Engineer: One arginine stands out in this site, because several of the binder's acids gather around it. The target is cytochrome c2 from Rhodobacterales, a small haem protein that carries electrons, and the binder is a helical minibinder of 67 residues.
Target: MKSMSFTIAAMALFAAPAFAESHVSGDAAAGESVFNQCQACHVVTNDEGETLAGRAGRTGPNLYGIEGRTAGTVEDFRYSSSMVEAGEAGLAWNEEDFAAYTQDPTGFLREYLDDSGARGKMAFKLRSEDDAKNVYAYIVSLGGGTPMEEAEEGSGS
Starting binder: QDPYEEIMDDEDAFMAVQEILIRMFQGGNYEEKLDEYRQELKENGLGDEYLDEMKEEYEEFKKSYYQ

A model of the two together, with the target as the first chain:
């Protein structure tokens, strides 16, 4: 599409290659069952303190609002230095990166940073890309995500 | 006061705790494996207070899950 057709007000309609909502291809209903594997370490607790999924997990960060969130930035969780570095290098969660990360957290960080010494702090691995996409859809359905458009302007600050 | 906070910067110990929690939540009956879990914690320099905390977390989850 030609950039000459600056329809300045049409940002919501013309974000190139993105269509409207979060790019989520998984099945949220199936993802709810997958979340049973996540809740040993995670909760999804909204900004008002209501826990929407999980119960008591606190050895992983709160997952509320993960769509579009800069990696390594949940305040109440102390990430590995590699995860913080990935966020500083521009990693913001989307379906594809979430699915790759959850299947091999340390391997994902090593590839993302091009650093064979990179190391994650999540011991769990999902075995299926479909499961990863399904649980991502579930978590996103609980709310709080940020559209990708804002990430380009703010540098994640 | 939170024993997990004491190990957040010790990645090996922290991930050992995660691995035990994952197995505990998957297996549903941690009592048969208490000696195994205690030994794994000990190998990471962690005492029984971590096992006690994990048991408490699992019991809280179980109340919600099996109502």
């Amino acid at each position: 599409m030609k950039s000459m057709s600056f329809t300045i007000a049409a940002m919501a309609l013309f974000a190139a290659p993105a269509f409207a909502e979060s790019h989520v291809s998984g099945d949220a209903a199936a993802g709810e069952s997958v979340f049973n594997q996540c809740q040993a370490c995670h909760v999804v607790t909204n900004d008002e303190g209501e826990t929407l999924a999980g119960r008591a997990g606190r050895t992983g960060p709160n997952l509320y609002g993960i769509e579009g969130r800069t990696a390594g930035t949940v305040e109440d969780f102390r990430y590995s230095s590699s995860m913080v570095e990935a966020g500083e290098a521009g990693l913001a969660w989307n379906e594809e990166d979430f699915a790759a990360y959850t299947q091999d957290p340390t391997g994902f960080l090593r590839e993302y940073l091009d650093d064979s010494g990179a190391r994650g702090k999540m011991a769990f691995k999902l075995r299926s890309e479909d499961d990863a996409k399904n649980v991502y859809a579930y978590i996103v359905s609980l709310g709080g995500g940020t559209p990708m458009e804002e990430a380009e302007e703010g540098s994640g600050s | 006061q939170d024993p997990y906070e004491e190990i957040m910067d010790d990645e090996d110990a922290f991930m050992a705790v995660q691995e035990i929690l994952i197995r505990m939540f998957q297996g549903g009956n941690y009592e048969e494996k208490l000696d195994e879990y205690r030994q794994e914690l000990k190998e990471n320099g962690l005492g029984d207070e971590y096992l006690d905390e994990m048991k408490e977390e699992y019991e809280e989850f179980k109340k919600s899950y099996y109502q």
Which arginine is it, and what else does the binder hold?

Analyst: It is the target's R58. The binder's D2, E53 and E57 all form salt bridges with it, and Y4 lies against it. Nearby, binder M8 and D9 meet the target's R78, while E11 and D12 pair with its R119. Helix 2 of the binder supplies the greasy middle: F14 on T59, F77 and K121, L21 on T59, I22 on F124, and F25 on Q39 and A40. Q18 hydrogen-bonds to the target's backbone at T59, K121 and A123. On helix 4, F61 rests on Q39 and S64 touches R55. All of this, structures and binding effects alike, is computed; nothing here has been measured.

Engineer: What's the likely effect of M8E, F61W and S64Y together? The first is in a loop, the others on helix 4.

Analyst: Likely a large loss in binding, by prediction, so the working design stays as it is. M8 covers the target's F77 and R78, and its backbone hydrogen-bonds to K121. F61 sits on Q39, and S64 on R55. The mutant has no reliable predicted pose, so its new contacts can't be read. A glutamate near R78 and K121 looks sensible by charge, so the contacts leave the loss unexplained.

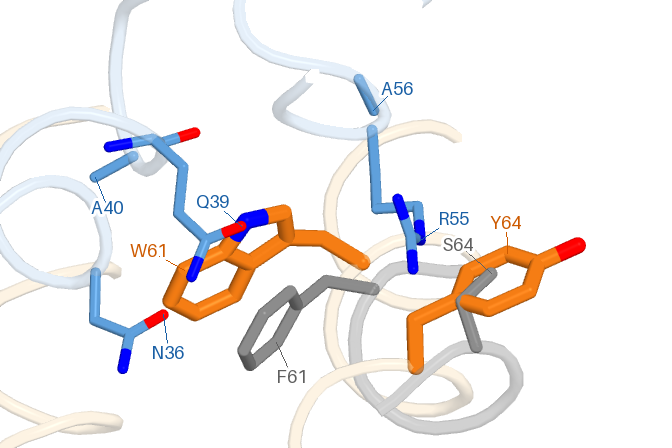
Close-up of F61W and S64Y laid onto the earlier design's pose, with old side chains in gray, new ones in orange and the target's N36, Q39, A40, R55 and A56 in blue. Throughout, dashed lines are the polar contacts of just the one model drawn; the text counts only contacts that most of the models share.

Engineer: Is the mutant with only M8E and F61W a poorer binder of the target than the working design?

Analyst: Yes, it is predicted to be far poorer, and the working design is unchanged. Leaving S64 alone doesn't rescue the pair. Again the model settles on no dependable pose, so the loss can't be assigned to either replacement. M8's contact with the target's F77 is greasy, and a charged side chain may give some of that up, but this is only a guess.

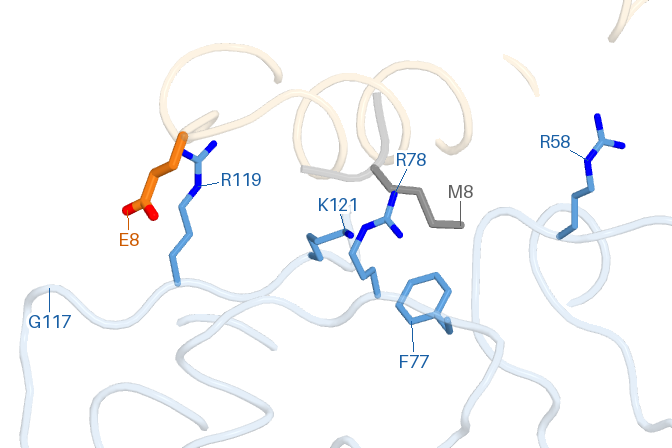
Close-up of M8E laid onto the earlier design's pose, with the target's R58, F77, R78, G117, R119 and K121.

Engineer: Does combining Y4N on helix 1, F25S on helix 2 and S64Y on helix 4 make this binder a better binder?

Analyst: No, a worse one is predicted, and none of the three is kept. Y4 lies on the target's R58 and T59, and F25 on its Q39 and A40. Both aromatic rings give way to small polar side chains, which probably cover less of the target. The pose is uncertain, so the share due to each replacement, S64Y included, is unknown.

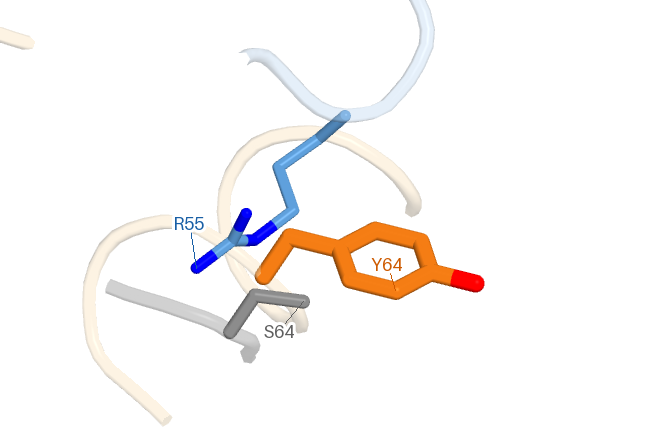
Close-up of S64Y laid onto the earlier design's pose, with the target's R55.

Engineer: What's the likely effect of E19T on helix 2 with E57D on helix 4?

Analyst: Likely a gain in binding, by prediction, and both replacements join the working design. E19 rests on the target's A123, and T19 makes only fleeting contact there. D57 keeps the salt bridge that E57 made with R58, as the two acids carry the same charge. That explains why nothing is lost at position 57, but the contacts don't show where the gain comes from.

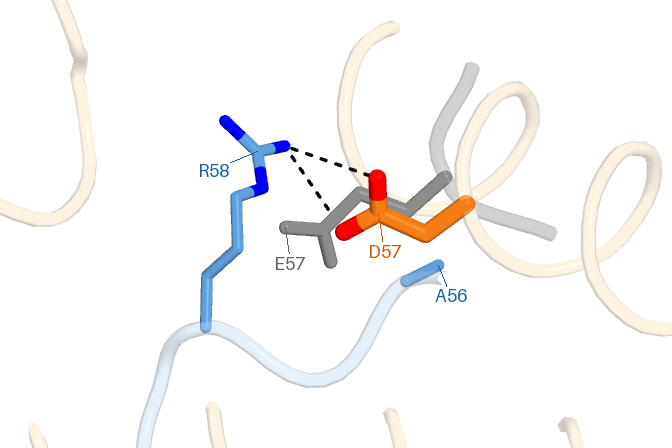
Close-up of E57D with the target's A56 and R58.

Engineer: Is the K33Y and S64Y mutant a poorer binder of the target than the working design? K33 is on helix 3.

Analyst: No, it is predicted to be an equivalent binder, and the working design stays put. Position 33 has no steady contact with the target before or after, which fits a neutral result. Y64 still leans on the target's R55, as S64 did. The neighbouring binder residue Y65 now touches Q39, with no clear benefit overall.

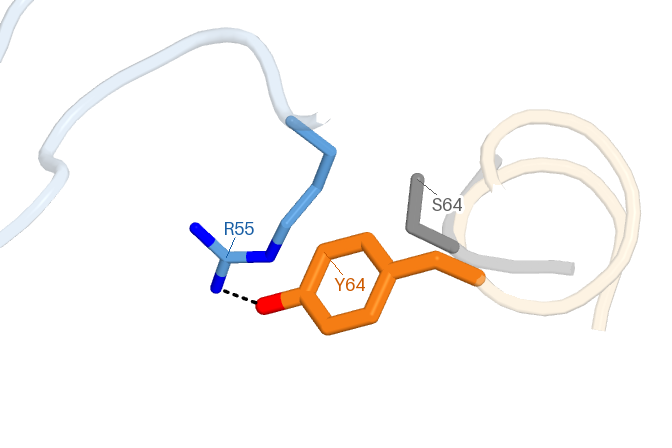
Close-up of S64Y with the target's R55.

Engineer: Does the set F25Y, F61W and S64Y make this binder a better binder?

Analyst: Yes, it is predicted to, and all three are carried forward. Y25 keeps F25's contacts with the target's Q39 and A40. W61 still covers Q39 and now hydrogen-bonds to it as well, which may help because tryptophan is larger than phenylalanine and has a polar group. Y64 stays on R55. The binder's Y65 also gains contacts with Q39 and G54, including a hydrogen bond to G54's backbone. The three came together, so the credit is shared.

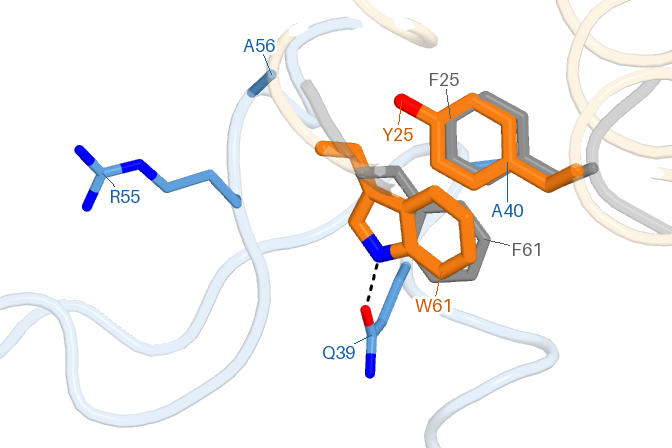
Close-up of F25Y and F61W with the target's Q39, A40, R55 and A56.

Engineer: What's the likely effect of M8E alongside D52E and K62R, both on helix 4?

Analyst: Likely a large loss in binding, by prediction, so M8, D52 and K62 all remain. D52 and K62 have no steady contact with the target, and both replacements preserve charge. M8 does have contacts to lose, on F77 and R78, but the mutant's pose is too uncertain to show what becomes of them. The cause stays open.

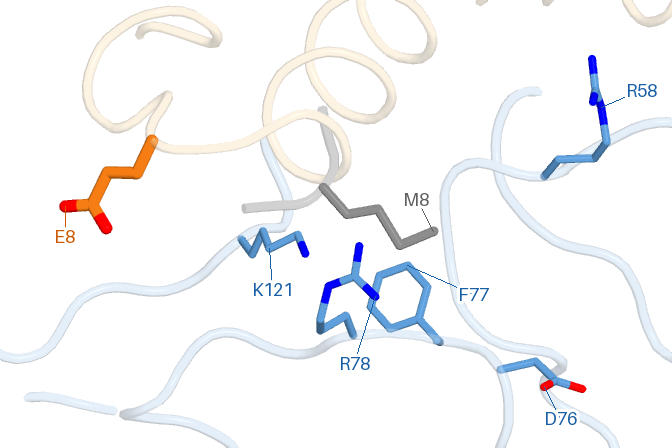
Close-up of M8E laid onto the earlier design's pose, with the target's R58, D76, F77, R78 and K121.

Engineer: Is the mutant with E5Y, L21R and E60R a poorer binder of the target than the working design? These sit on helices 1, 2 and 4.

Analyst: Yes, a poorer binder is predicted, and the working design doesn't change. E60 pairs with the target's R55 and touches A56; R60 instead brings a positive charge close to R58, a likely source of repulsion. Y5 lies on R78, where E5 made a backbone hydrogen bond. R21 hydrogen-bonds to T59 and to A40's backbone, replacing L21's greasy contact. Elsewhere, binder E11 comes off K121, F14 off F77 and Q18 off C41, while M15 and I22 pick up contacts with M122 and A123. The three replacements can't be separated.

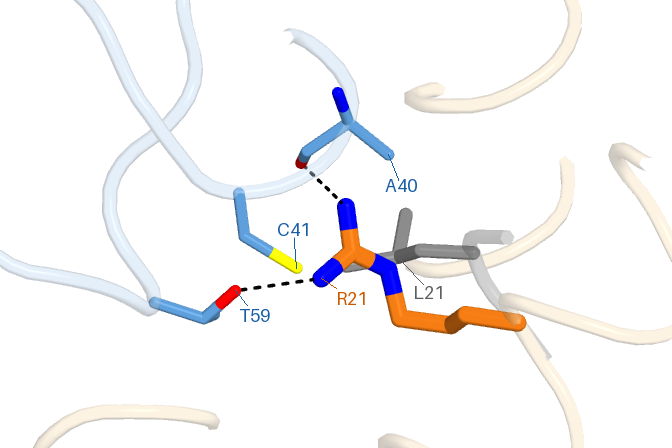
Close-up of L21R with the target's A40, C41 and T59.

Engineer: Does D12N with V17D, both on helix 2, and Y65F on helix 4 make this binder a better binder?

Analyst: No, a far worse one is predicted, and all three are dropped. D12 holds the target's R119 through a salt bridge, which a neutral asparagine can't form. Phenylalanine at 65 lacks the hydroxyl that Y65 has, and Y65 hydrogen-bonds to G54's backbone. V17 only grazes T59. With no trustworthy pose, the blame can't be divided.

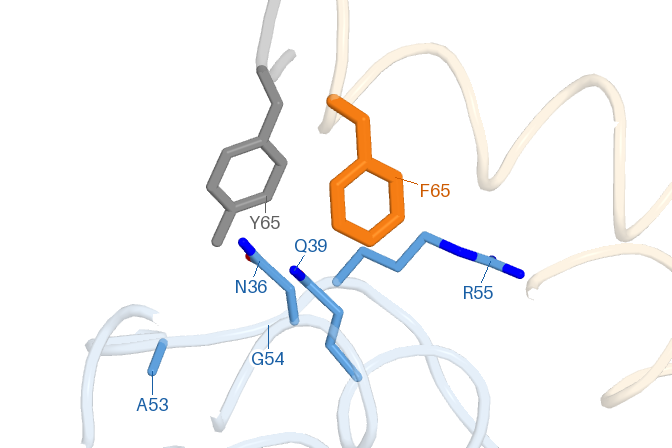
Close-up of Y65F with the target's N36, Q39, A53, G54 and R55.

Engineer: What's the likely effect of M8E with N44Y on helix 3?

Analyst: Likely a gain in binding, by prediction, and both replacements enter the working design. E8 lies on the target's R78 and forms a salt bridge with it, a natural match of opposite charges, while its backbone keeps the hydrogen bond to K121. Binder M15 gains M122, but D9 no longer lies on R78 and E11 loses its salt bridge with R119. Y44 has no steady contact. M8E lost in its earlier combinations, and the contacts don't say why this one differs.

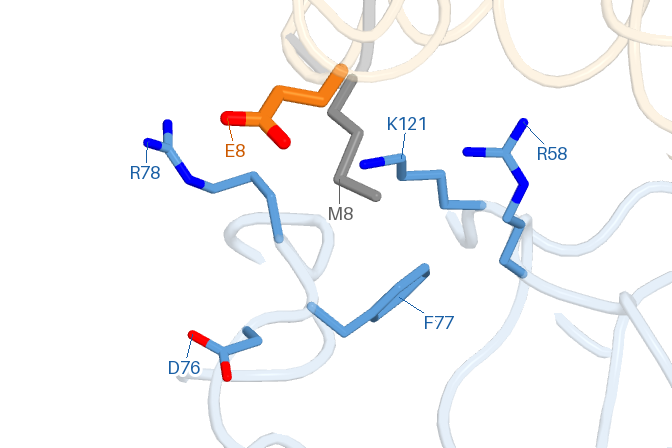
Close-up of M8E with the target's R58, D76, F77, R78 and K121.

Engineer: Is the E8Y, F14M and Q18E mutant a poorer binder of the target than the working design?

Analyst: Yes, it is predicted to be far poorer, so E8, F14 and Q18 stay. Tyrosine has no negative charge to offer R78. F14 covers T59, F77 and K121, and Q18 reaches the target's backbone at T59, K121 and A123. Three busy positions change at once and no firm pose emerges, so the damage can't be traced to one of them.

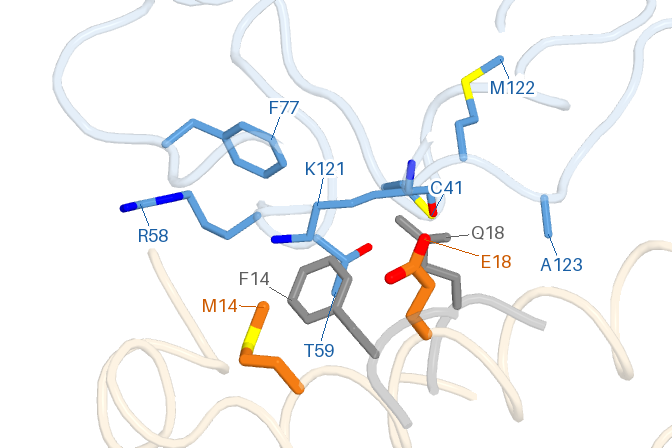
Close-up of Q18E and F14M with the target's C41, R58, T59, F77, K121, M122 and A123.

Engineer: Does the trio E8R, V17L and D57L make this binder a better binder?

Analyst: No, a far worse one is predicted, and the working design holds. R8 would put a positive charge beside the target's R78 and K121, and L57 can't make D57's salt bridge with R58. Charge probably counts against both, though the pose is unreliable and the effects are mixed. V17, which scarcely reaches T59, offers little explanation.

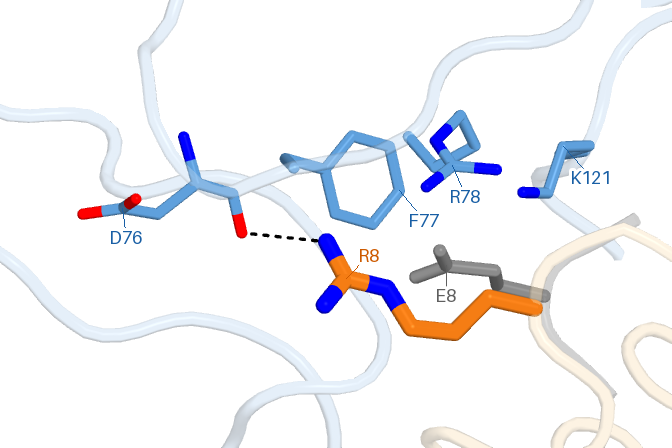
Close-up of E8R with the target's D76, F77, R78 and K121.

Engineer: What's the likely effect of V17E, I22G and D57G?

Analyst: Likely a large loss in binding, by prediction, and nothing is kept. I22 sits on the target's F124 and D57 pairs with R58. Glycine has no side chain to do either job, which is the likeliest reason. The mutant's pose is again unclear, and V17E changes alongside, so the split is unknown.

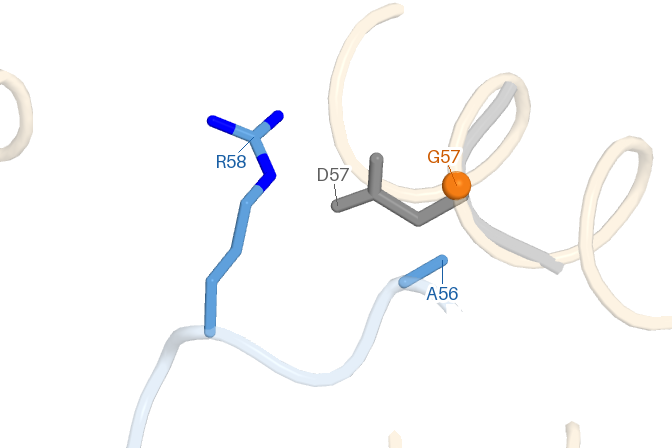
Close-up of D57G laid onto the earlier design's pose, with the target's A56 and R58.

Engineer: Is the mutant with F14L, D57Q and Y64S a poorer binder of the target than the working design?

Analyst: Yes, a poorer binder is predicted, and the working design stays. L14 keeps F14's contacts with T59, F77 and K121, and S64 still touches R55. Q57 swaps the salt bridge with R58 for a hydrogen bond to A40's backbone and contact with A56. Binder E53 also stops lying on R58, while E11 regains its salt bridge with R119. Losing the charge at 57 may matter most, but the trio doesn't prove it.

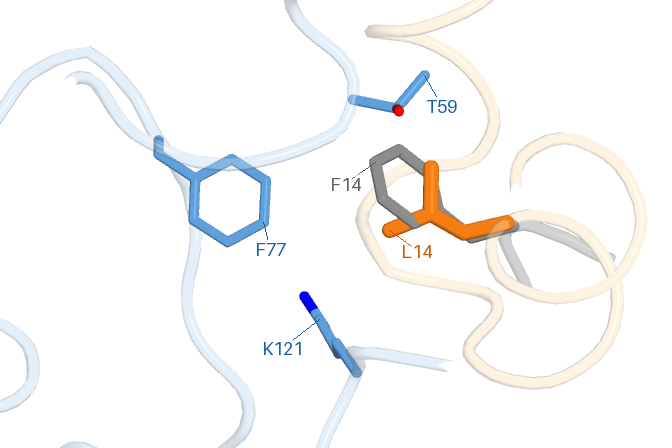
Close-up of F14L with the target's T59, F77 and K121.

Engineer: Does L21H with I22K, side by side on helix 2, make this binder a better binder?

Analyst: No, a far worse one is predicted, and L21 and I22 remain. L21 covers the target's T59, but H21 leaves it and just grazes A40. K22 still lies on F124 and adds Q37. Polar and charged side chains are probably a poor trade for two greasy ones here, although the pair can't be split.

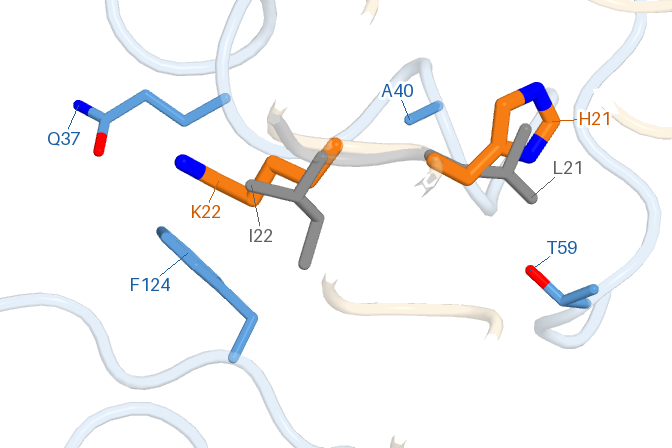
Close-up of I22K and L21H with the target's Q37, A40, T59 and F124.

Engineer: What's the likely effect of D52E, K62R and Y64W, all on helix 4?

Analyst: Likely a gain in binding, by prediction, and all three are carried forward. W64 covers the target's G54 as well as R55, where Y64 reached only R55; the larger aromatic probably helps. Positions 52 and 62 still have no steady contact, so any contribution from them isn't visible at the interface.

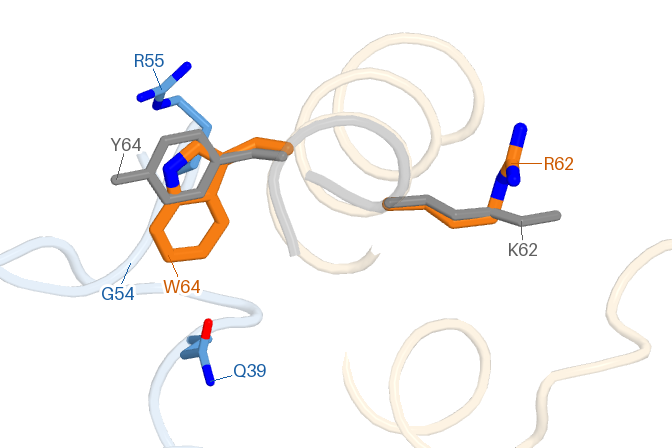
Close-up of Y64W and K62R with the target's Q39, G54 and R55.

Engineer: Is the Y25M and W64Q mutant a poorer binder of the target than the working design?

Analyst: Yes, it is predicted to be far poorer, and both aromatics stay. M25 keeps A40 but loses Q39. Q64 gains a hydrogen bond to Q39 and keeps R55, yet gives up G54. Binder E60 gains a salt bridge with R55, while L21 comes away from T59. Losing two aromatic side chains is the likely common thread, and the new polar contacts don't seem to make up for it.

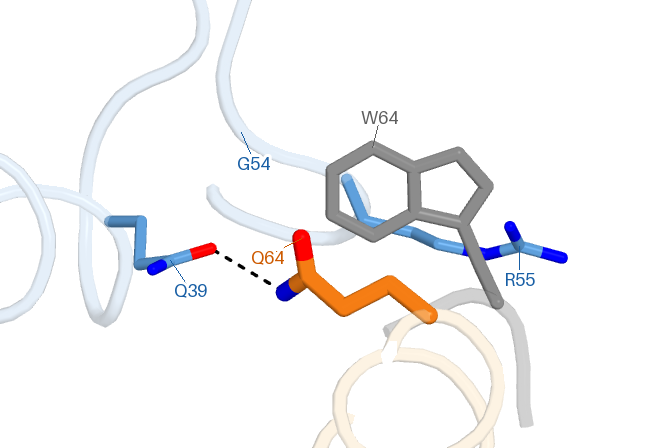
Close-up of W64Q with the target's Q39, G54 and R55.

Engineer: Does the set E8D, Q18V and Y25E make this binder a better binder?

Analyst: No, a far worse one is predicted, and the working design is unchanged. Valine can't hydrogen-bond through its side chain, so Q18's links to the target's backbone at T59, K121 and A123 would go, a likely part of the loss. Y25E also removes an aromatic from Q39 and A40. D8 keeps the charge of E8 but is shorter. No clear pose is available to weigh the three.

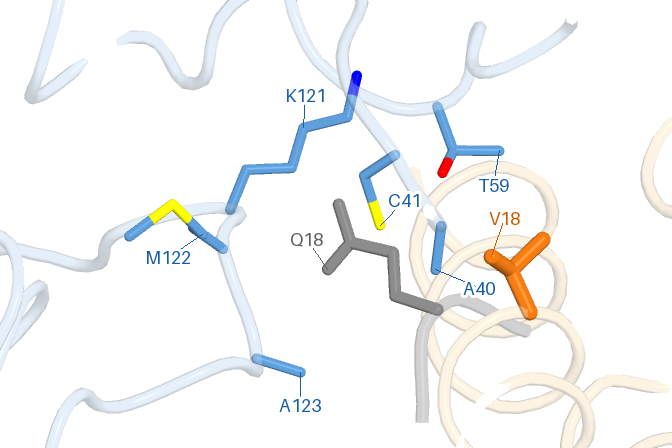
Close-up of Q18V laid onto the earlier design's pose, with the target's A40, C41, T59, K121, M122 and A123.

Engineer: What's the likely effect of E11S on helix 2 with D57S on helix 4?

Analyst: Likely a large loss in binding, by prediction, so both acids stay. E11 lies on the target's K121, while S11 only skims R119, G120 and K121. S57 hydrogen-bonds to A56's backbone instead of pairing with R58, and binder E53 no longer lies on R58. Two negative charges vanish from a positively charged surface, which probably hurts, though the shares are unknown.

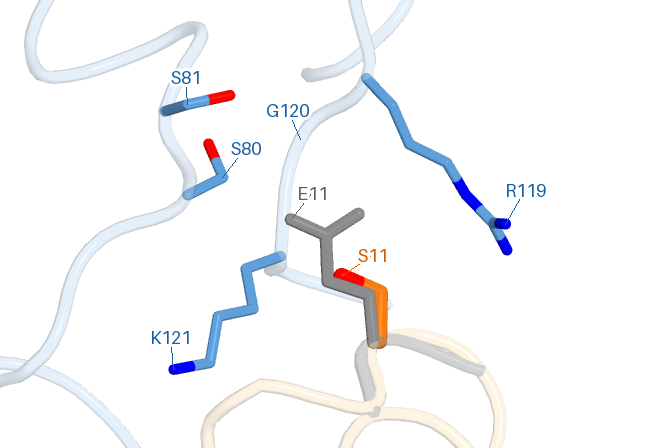
Close-up of E11S with the target's S80, S81, R119, G120 and K121.

Engineer: So which design ends up best, and how does it compare with the start?

Analyst: The best is the working design as it stood after D52E, K62R and Y64W. Against the start it carries M8E, E19T, F25Y, N44Y, D52E, E57D, F61W, K62R and S64W, and it is predicted to bind far better.
Best design: QDPYEEIEDDEDAFMAVQTILIRMYQGGNYEEKLDEYRQELKEYGLGDEYLEEMKEDYEEWRKWYYQ

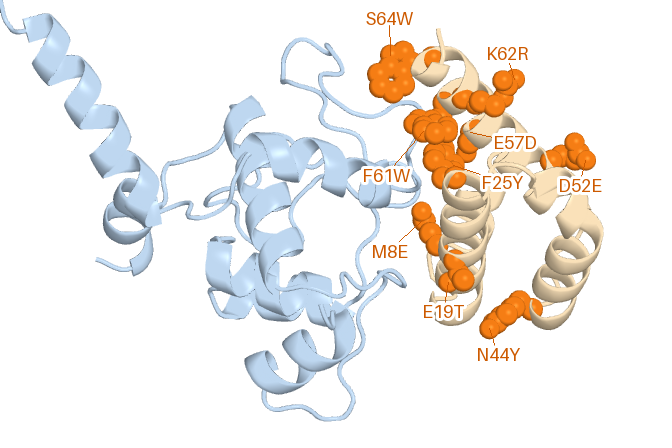
The whole final complex, with the target in pale blue, the binder in pale orange and the side chains that differ from the start as orange spheres.

Engineer: What does this target want from a binder?

Analyst: The predictions favor acids facing its positive patch. D2, E53 and position 57 serve R58; at 57 both glutamate and aspartate pair with it, while every mutant with a neutral side chain there loses. D9 serves R78, D12 serves R119, and E11 lies on K121. Glutamate at 8 suits R78 by charge, but M8E gains only alongside N44Y, so it is a conditional choice.

Engineer: And away from the charges?

Analyst: Helix 2 favors greasy side chains at 14, 21 and 22, and glutamine at 18 for its bonds to the target's backbone. Aromatics look best at 25, 61 and 64, over Q39, A40, G54 and R55, with tryptophan in the final design at 61 and 64. Avoid positive side chains at 8 and 60, polar ones at 21 and 22, and the loss of the aromatic at 25. Most of these warnings come from replacements made together, so each is a lean, not a proven rule.